The starting design is a nanobody that lies against a helical stretch of an ABM domain-containing protein from Rhodobacterales, touching it with all three CDR loops and part of its framework.

Starting binder: QVQLQESGGGLVQAGGSLRLSCAASGSISSDNAMGWYRQAPGKQRELLASIDSDGRTYYADSVKDRFTISRDNAKNTVYLQINSLKPEDTAVYYCNSPEIDPSGTFYNYWGQGTQVTVSS

Target: MSVLERVRFKTIPGTNEAAFLKAAEATSIWAKQQPGFMYRTLVKDGDHWEDLVYWNNEANAKAAGEAFVRAPENAELGAMIAPDTVVMSHLPQMHEAYAKGY

Predicted complex (target, then binder):
């Protein structure tokens, strides 16, 4: 069953947004190579970010989470995250719909 | 309680070189990437380089070909060779190791830092 990996967090104070988004791009390049990767979107909610990643199953989502800290290209994004602000969950995808052309 | 210990900083003339060392305690996972960062006064901490347990490296765009990261897994120690030092390299240099716990919570372990001062 496909899952949504939902990670909500703040960046450390004073983090430059353009630098943060560039660091996120490096993590997307890495994520696309991980087994089961489907889709990622990174959205902003006031002073929080939500990193939303769809995986084809929970096992692959969890394996990618463990592999995240092993990959050196993820270091810059990881260092920008305020660790005491992180809320993470894996949510079963119960329904999906796409516009024609997607 | 210190799990990462930097050493090798100091005062050096422009054009000189330094080799920084970061020793990790046994509680730091050897499978995780380790990295070097620096922070100059009034600036944000910036990534310089990161390395995984297999020796694969990643360098930030801000790092020119002057920096080389390497790792000795037997000693659980990571090195940063900094060549052709310039006054703008003056900063506190920090070692880092990320971790994710069984609950999925993300942590960063930081050393206390080692000062590098480059005189003109």
């Amino acid at each position: 069953m496909s899952v949504l990996e939902r990670v909500r967090f703040k960046t450390i104070p004073g983090t430059n947004e353009a630098a943060f988004l560039k660091a996120a791009e490096a993590t997307s390049i890495w994520a696309k190579q991980q087994p089961g990767f489907m889709y990622r979107t990174l959205v902003k909610d006031g002073d929080h970010w939500e990193d939303l990643v769809y995986w084809n199953n929970e096992a692959n989502a969890k394996a990618a989470g463990e592999a995240f800290v092993r990959a050196p290209e993820n270091a810059e994004l990881g260092a920008m995250i305020a660790p005491d602000t992180v809320v993470m969950s894996h949510l079963p995808q119960m329904h999906e719909a796409y516009a024609k052309g997607y | 309680q210190v799990q990462l210990q930097e050493s090798g900083g100091g005062l050096v003339q422009a054009g000189g070189s330094l080799r920084l060392s970061c020793a990790a305690s046994g509680s730091i996972s050897s499978d995780n990437a380790m990295g070097w960062y620096r922070q100059a006064p009034g600036k944000q901490r910036e990534l310089l380089a990161s390395i995984d347990s297999d020796g694969r490296t990643y360098y930030a765009d801000s790092v020119k070909d002057r920096f080389t990261i390497s790792r000795d897994n037997a000693k659980n120690t990571v090195y940063l060779q900094i060549n052709s030092l310039k006054p703008e390299d003056t900063a506190v240099y920090y070692c880092n190791s990320p971790e994710i716990d069984p609950s999925g919570t993300f942590y960063n372990y930081w050393g206390q830092g080692t000062q590098v001062t480059v005189s003109s």

CDR1 meets target Val69 and Arg70, CDR2 covers target Pro72 and Glu73, and CDR3 reaches target Phe68, Val69 and Gly78. Numbering is sequential along each chain and follows no antibody scheme. All structures and outcomes here are computed, and none is measured. Each step makes substitutions in the template, the best binder so far.

## Step 1: Position 108

What does N108A do, given that binder Asn108 hydrogen-bonds to the backbone of target Gly78?

It brings a large predicted loss, and the binder cannot be placed reliably. Alanine's side chain cannot form that bond, which probably explains it.

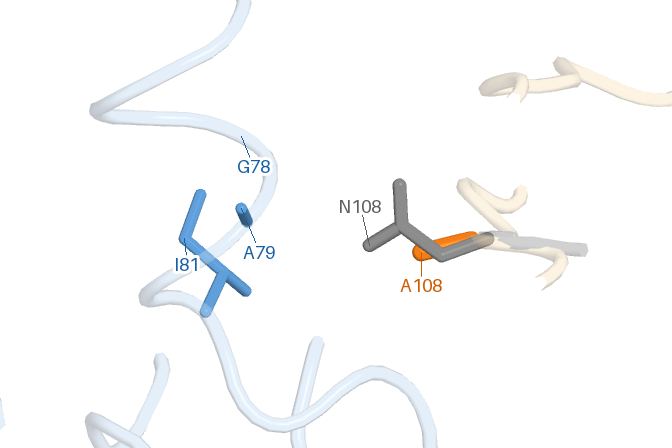
N108A near target Gly78, Ala79 and Ile81, with the old side chain gray, the new one orange and target residues blue. These views use one predicted model apiece and draw its polar contacts as dashes; the text counts only contacts that most of the models share.

## Step 2: Position 52

Binder Asp52 rests on target Pro72, so how does D52W fare?

It scores far below the template, with no dependable pose. Tryptophan may be too bulky here.

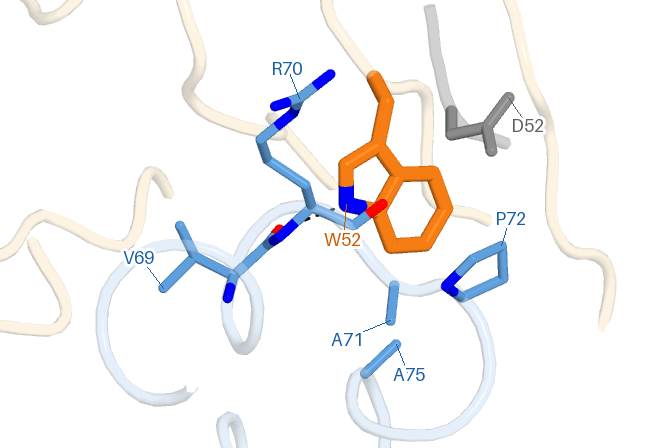
D52W beside target Arg70, Ala71 and Pro72.

## Step 3: Position 99

Does E99D matter, when binder Glu99 only grazes target Val69?

The modelled interface improves, and this becomes the template. Asp99 keeps the charge on a shorter side chain and is just as peripheral, so contacts do not explain the gain.

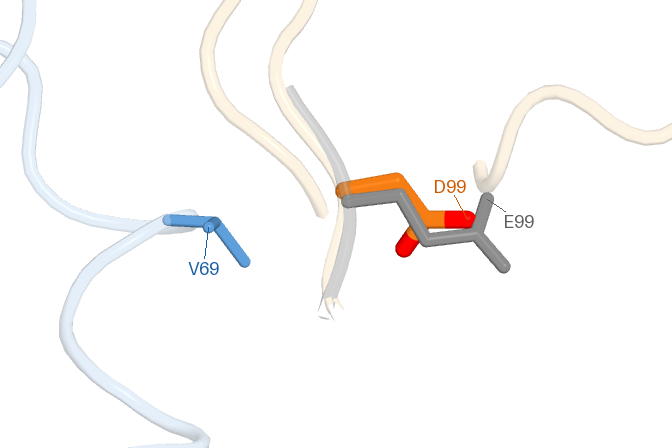
E99D near target Val69.

## Step 4: Positions 58, 106 and 108

What comes of Y58R+F106L+N108L? Binder Tyr58 covers target Pro72 and Glu73, Phe106 meets target Phe68, Val69 and Gly78, and Asn108 bonds to that glycine.

The predicted loss is large, and the pose is uncertain. Losing the amide at 108 may contribute, as with alanine, but the effects are not separated.

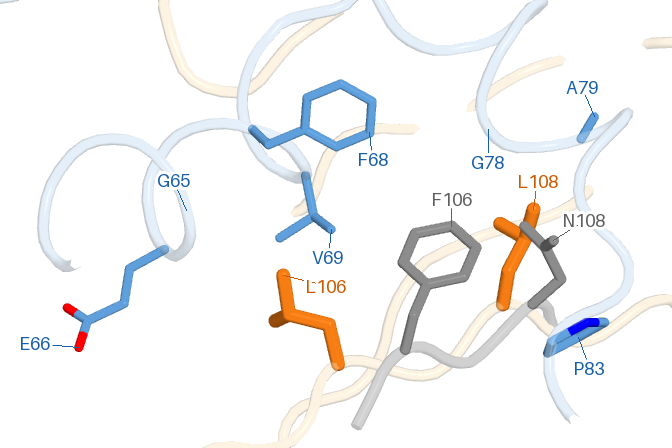
F106L+N108L overlaid on the earlier pose, near target Phe68, Val69 and Gly78.

## Step 5: Positions 52 and 98

With binder Asp52 on target Pro72 and binder Pro98 on target Val69, what does D52S+P98F bring?

A predicted gain, and both substitutions are kept. Ser52 stays on Pro72, while Phe98 spreads over target Phe68, Val69, Asn74 and Gly78. Binder Phe106 trades Phe68 and Val69 for target Pro83, binder Ser50 bonds to the Pro72 backbone, and binder Asp31 reaches target Arg70. The new ring plausibly fills this surface more fully, though serine may share the credit.

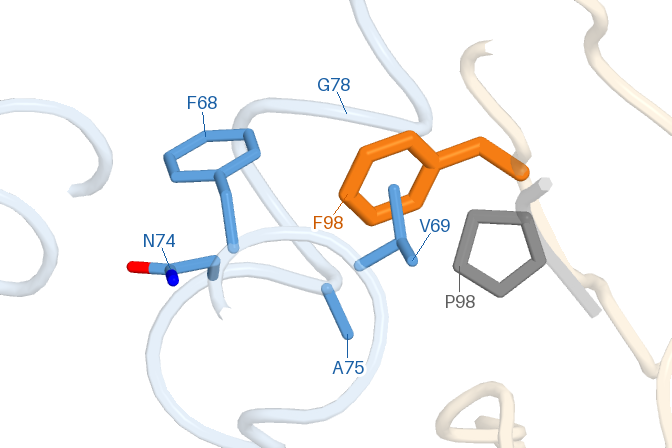
P98F among target Phe68, Val69, Asn74 and Gly78.

## Step 6: Positions 52, 99 and 107

How does S52I+D99W+Y107V compare? Binder Ser52 sits on target Pro72, while binder Asp99 and Tyr107 skim target Val69 and Pro83, respectively.

The modelled interface deteriorates sharply. Ile52 adds target Arg70, Trp99 stays marginal, and Val107 makes no lasting contact. Binder Asp31 and Arg56 form new bonds to Arg70, but binder Ala33 loses its backbone bond to Val69, suggesting an unfavorable shift.

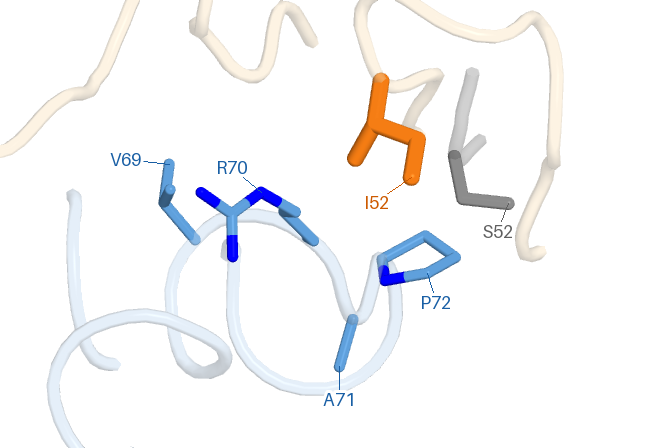
S52I beside target Arg70 and Pro72.

## Step 7: Positions 56 and 98

What about R56W+F98V? Binder Arg56 touches target Pro72 and forms a salt bridge with Glu73, while binder Phe98 spans target Phe68, Val69, Asn74 and Gly78.

The pair scores far below the template. Trp56 hardly reaches Pro72, and Val98 keeps only Gly78. Both the lost charge pairing and the thinner packing probably hurt.

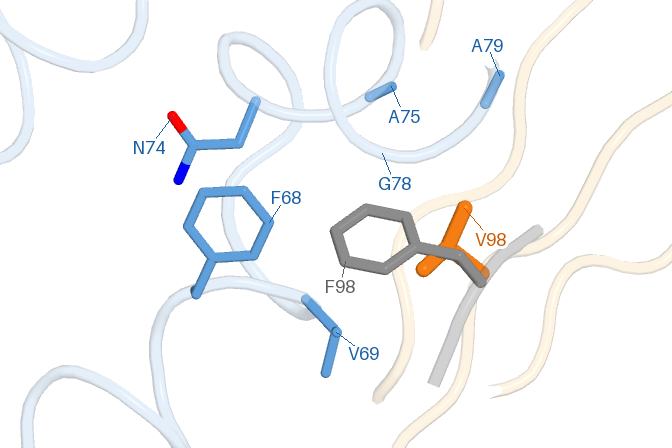
F98V facing target Phe68, Val69, Asn74 and Gly78.

## Step 8: Position 100

Binder Ile100 leans on target Val69, so what does I100F change?

It scores about level with the template and is not kept. Phe100 lies on target Val86 and Met88 instead, apparently exchanging one hydrophobic patch for a comparable one.

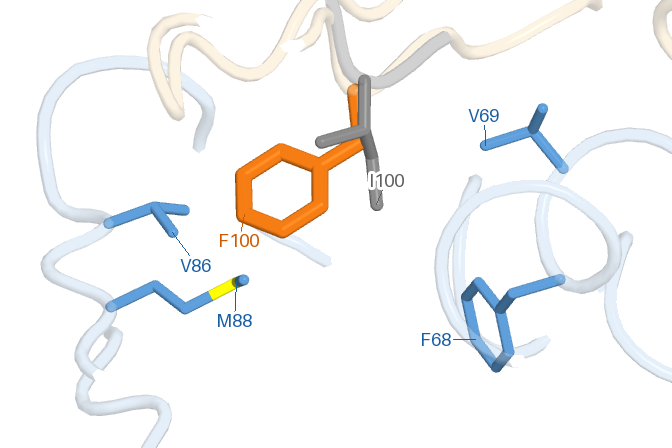
I100F with target Val69, Val86 and Met88.

## Step 9: Position 108 again

What follows from N108D, now that binder Asn108 bonds to the backbone of target Gly78, Ala79 and Ile81 and touches Pro83?

A predicted loss follows. Asp108 retains only the Pro83 contact, probably because aspartate, despite its similar shape, cannot donate hydrogen bonds to backbone carbonyls.

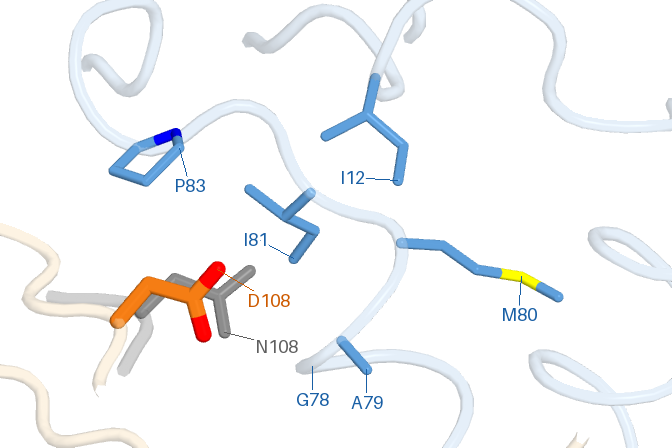
N108D near target Gly78, Ala79, Ile81 and Pro83.

## Step 10: Positions 32 and 52

How does N32D+S52E do, where binder Asn32 meets target Val69 and binder Ser52 meets target Pro72?

It scores far below the template and yields no trustworthy placement. The new carboxylates may be costly to bury against these nonpolar residues.

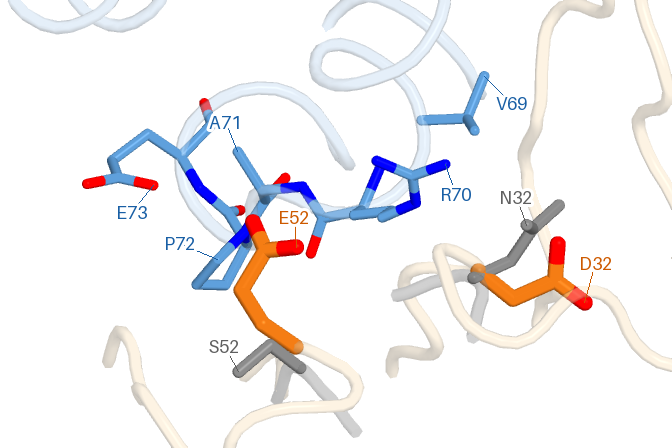
N32D+S52E overlaid on the earlier pose, near target Val69, Pro72 and Glu73.

## Step 11: Positions 51 and 106

What does I51Y+F106I do? Binder Ile51 just brushes target Pro72, whereas binder Phe106 covers target Gly78, Ile81, Pro83 and Val86.

The predicted loss is large, leaving the pose unresolved. Isoleucine may not replace the broad ring, or Tyr51 may disturb CDR2.

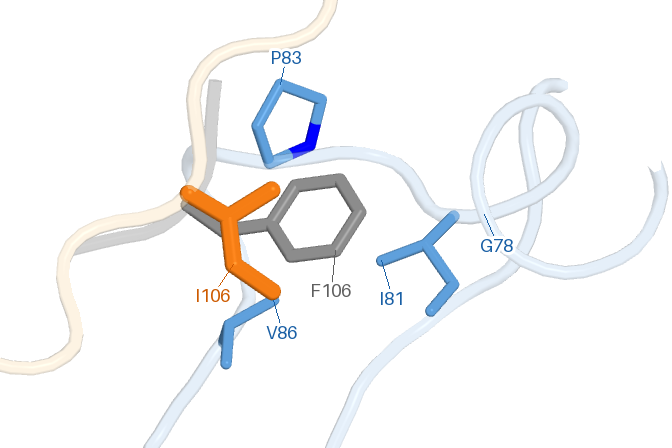
F106I against target Gly78, Ile81, Pro83 and Val86.

## Step 12: Position 29

Does S29N register, when binder Ser29 has no consistent contact with the target?

It scores above the template and replaces it. Asn29 also makes no consistent contact, while binder Asp31 leaves target Arg70 and binder Phe98 leaves target Asn74. These changes do not account for the gain.

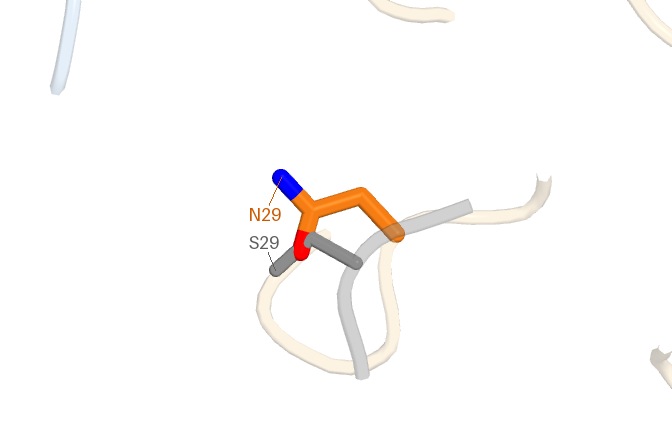
S29N, with no target residue near enough to draw.

## Step 13: Position 102

And P102S, at a binder proline that also lacks a regular target partner?

The prediction is essentially unchanged, so the template stands. Ser102 finds no partner either, though binder Ile100 picks up target Met88.

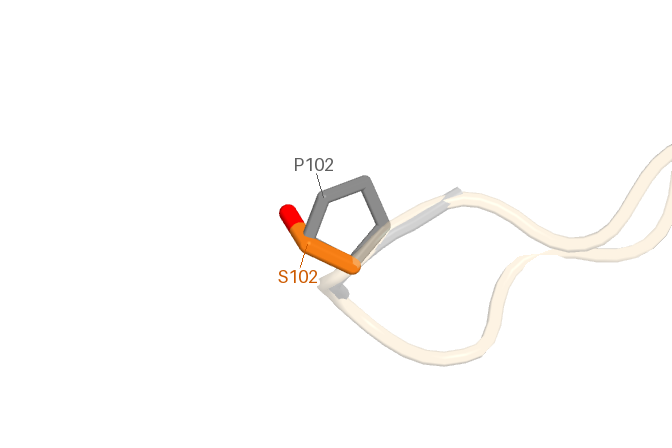
P102S, with no target residue close enough to show.

## Step 14: Positions 98 and 99

What happens with F98L+D99Q? Binder Phe98 presses on target Phe68, Val69 and Gly78, and binder Asp99 grazes Val69.

The modelled interface deteriorates. Both new residues keep those partners, and binder Phe106 regains Phe68 and Val69. However, binder Ser50 loses its bond to target Pro72, and framework contacts with target Glu76 and Asn16 lapse, hinting at altered seating.

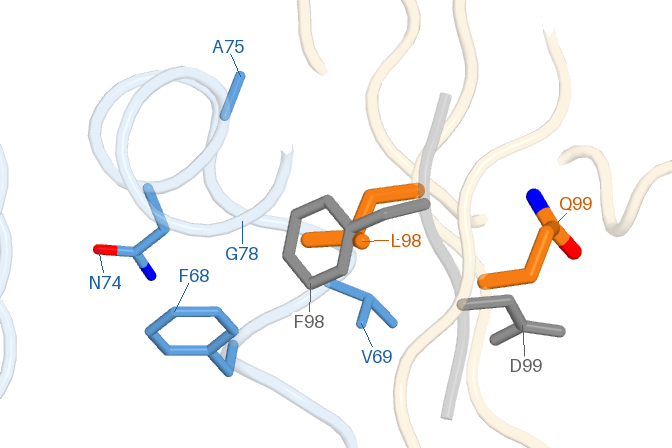
F98L+D99Q near target Phe68, Val69 and Gly78.

## Step 15: Positions 50 and 100

Binder Ser50 touches and hydrogen-bonds target Pro72, and binder Ile100 touches target Val69, so how does S50H+I100Y fare?

It gives a large predicted loss and no reliable pose. Since position 100 tolerates phenylalanine, crowding by His50 is the likelier cause, though tyrosine's hydroxyl could also matter.

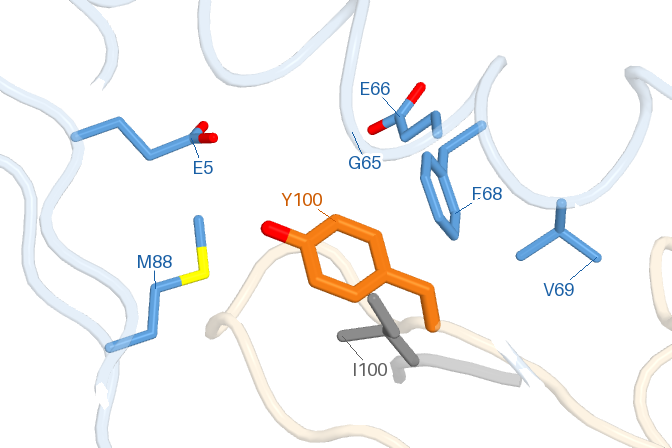
I100Y near target Phe68, Val69 and Met88.

## Step 16: Positions 58, 103 and 106

What comes of Y58L+S103D+F106Y? In the binder, Tyr58 lies on target Pro72 and Glu73, Ser103 has no stable partner, and Phe106 covers target Gly78, Ile81, Pro83 and Val86.

The modelled interface improves, and all three are carried forward. Leu58 and Tyr106 preserve the packing, and Asp103 remains unengaged. Tyr106 gains a hydrogen bond to the Gly78 backbone as binder Asn108 loses its own. Binder Ala33 and Phe98 regain target Arg70 and Asn74, respectively, while binder Tyr37 leaves target Glu76. The added hydroxyl may help, but it is not tested alone.

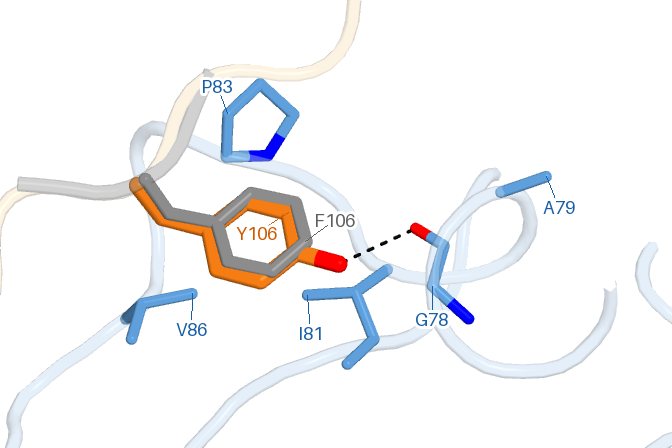
F106Y against target Gly78, Ile81, Pro83 and Val86.

## Step 17: Positions 52 and 96

What does S52E+N96D bring, with binder Ser52 on target Pro72 and binder Asn96 on target Ala79?

A large predicted loss, with no convincing placement. Acids facing nonpolar side chains are again a plausible cause.

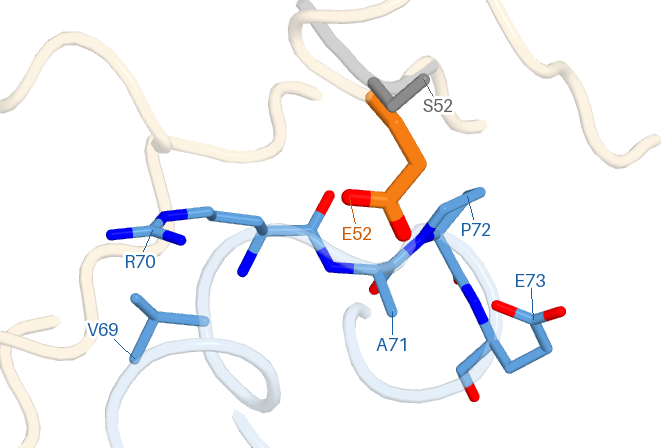
S52E overlaid on the earlier pose, near target Pro72 and Glu73.

## Step 18: Positions 56, 98 and 99

How does R56Y+F98L+D99M compare? In the binder, Arg56 engages target Pro72 and Glu73, Phe98 covers target Phe68, Val69, Asn74 and Gly78, and Asp99 skims Val69.

It scores far below the template. Tyr56 keeps Pro72 without the salt bridge, Leu98 holds only Val69 and Gly78, and Met99 stays marginal. Binder Asn96 and Asn108 also stop packing against target Ala79. These losses probably add up.

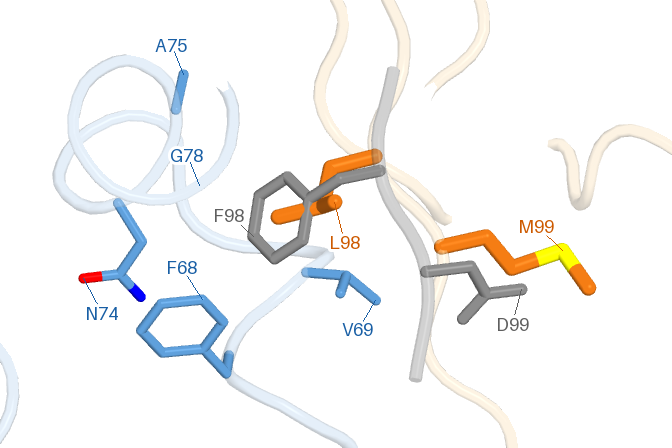
F98L+D99M near target Phe68, Val69, Asn74 and Gly78.

## Step 19: Positions 50, 52 and 98

What about S50T+S52T+F98G? Both binder serines touch target Pro72, Ser50 with a hydrogen bond, and binder Phe98 spans target Phe68, Val69, Asn74 and Gly78.

The modelled interface deteriorates severely, and the pose is in doubt. Glycine removes the ring, and the branched threonines may crowd Pro72.

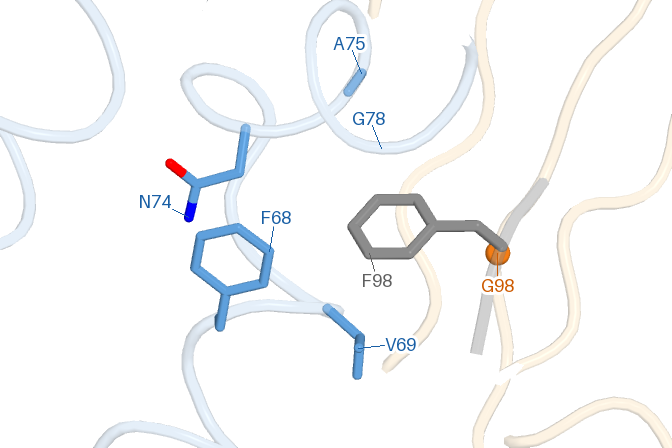
F98G overlaid on the earlier pose, facing target Phe68, Val69, Asn74 and Gly78.

## What does this target want?

The best design carries S29N+D52S+Y58L+P98F+E99D+S103D+F106Y. It scores far above the start, with a confidently predicted interface.

Final binder: QVQLQESGGGLVQAGGSLRLSCAASGSINSDNAMGWYRQAPGKQRELLASISSDGRTLYADSVKDRFTISRDNAKNTVYLQINSLKPEDTAVYYCNSFDIDPDGTYYNYWGQGTQVTVSS

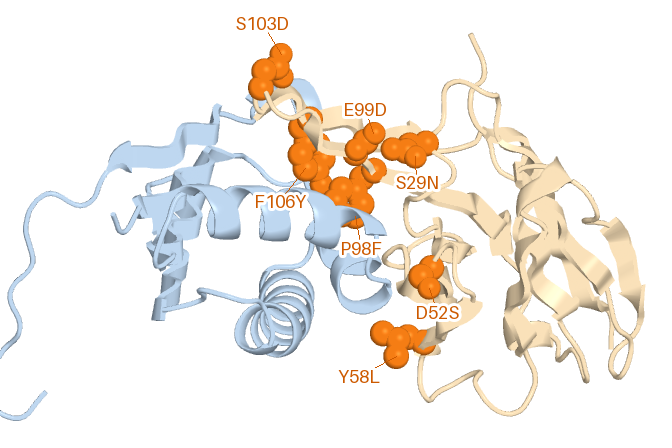
The final complex, with the target pale blue, the binder pale orange and side chains that differ from the start as orange spheres.

In CDR3, the predictions favor aromatic rings: phenylalanine at 98 over target Phe68, Val69, Asn74 and Gly78, and tyrosine or phenylalanine at 106 over target Gly78, Ile81, Pro83 and Val86. Both preferences rest on combined substitutions. The case for asparagine at 108, bonding to the target backbone, is more direct, since alanine and aspartate each score below it. Position 100 accepts isoleucine or phenylalanine.

Around target Pro72, the predictions favor small serines at binder positions 50 and 52, leucine or tyrosine at 58, and arginine at 56 to pair with target Glu73. The best model also retains hydrogen bonds from binder Ala33, Tyr37 and Gln44 to the target backbone, and binder Trp110 on target Ala79, though none of these positions is varied.

The predictions disfavor designs with bulky residues at 50 or 52, glutamate at 52 together with an acid at 32 or 96, smaller side chains in place of the rings at 98 and 106, or the loss of Arg56 or Asn108.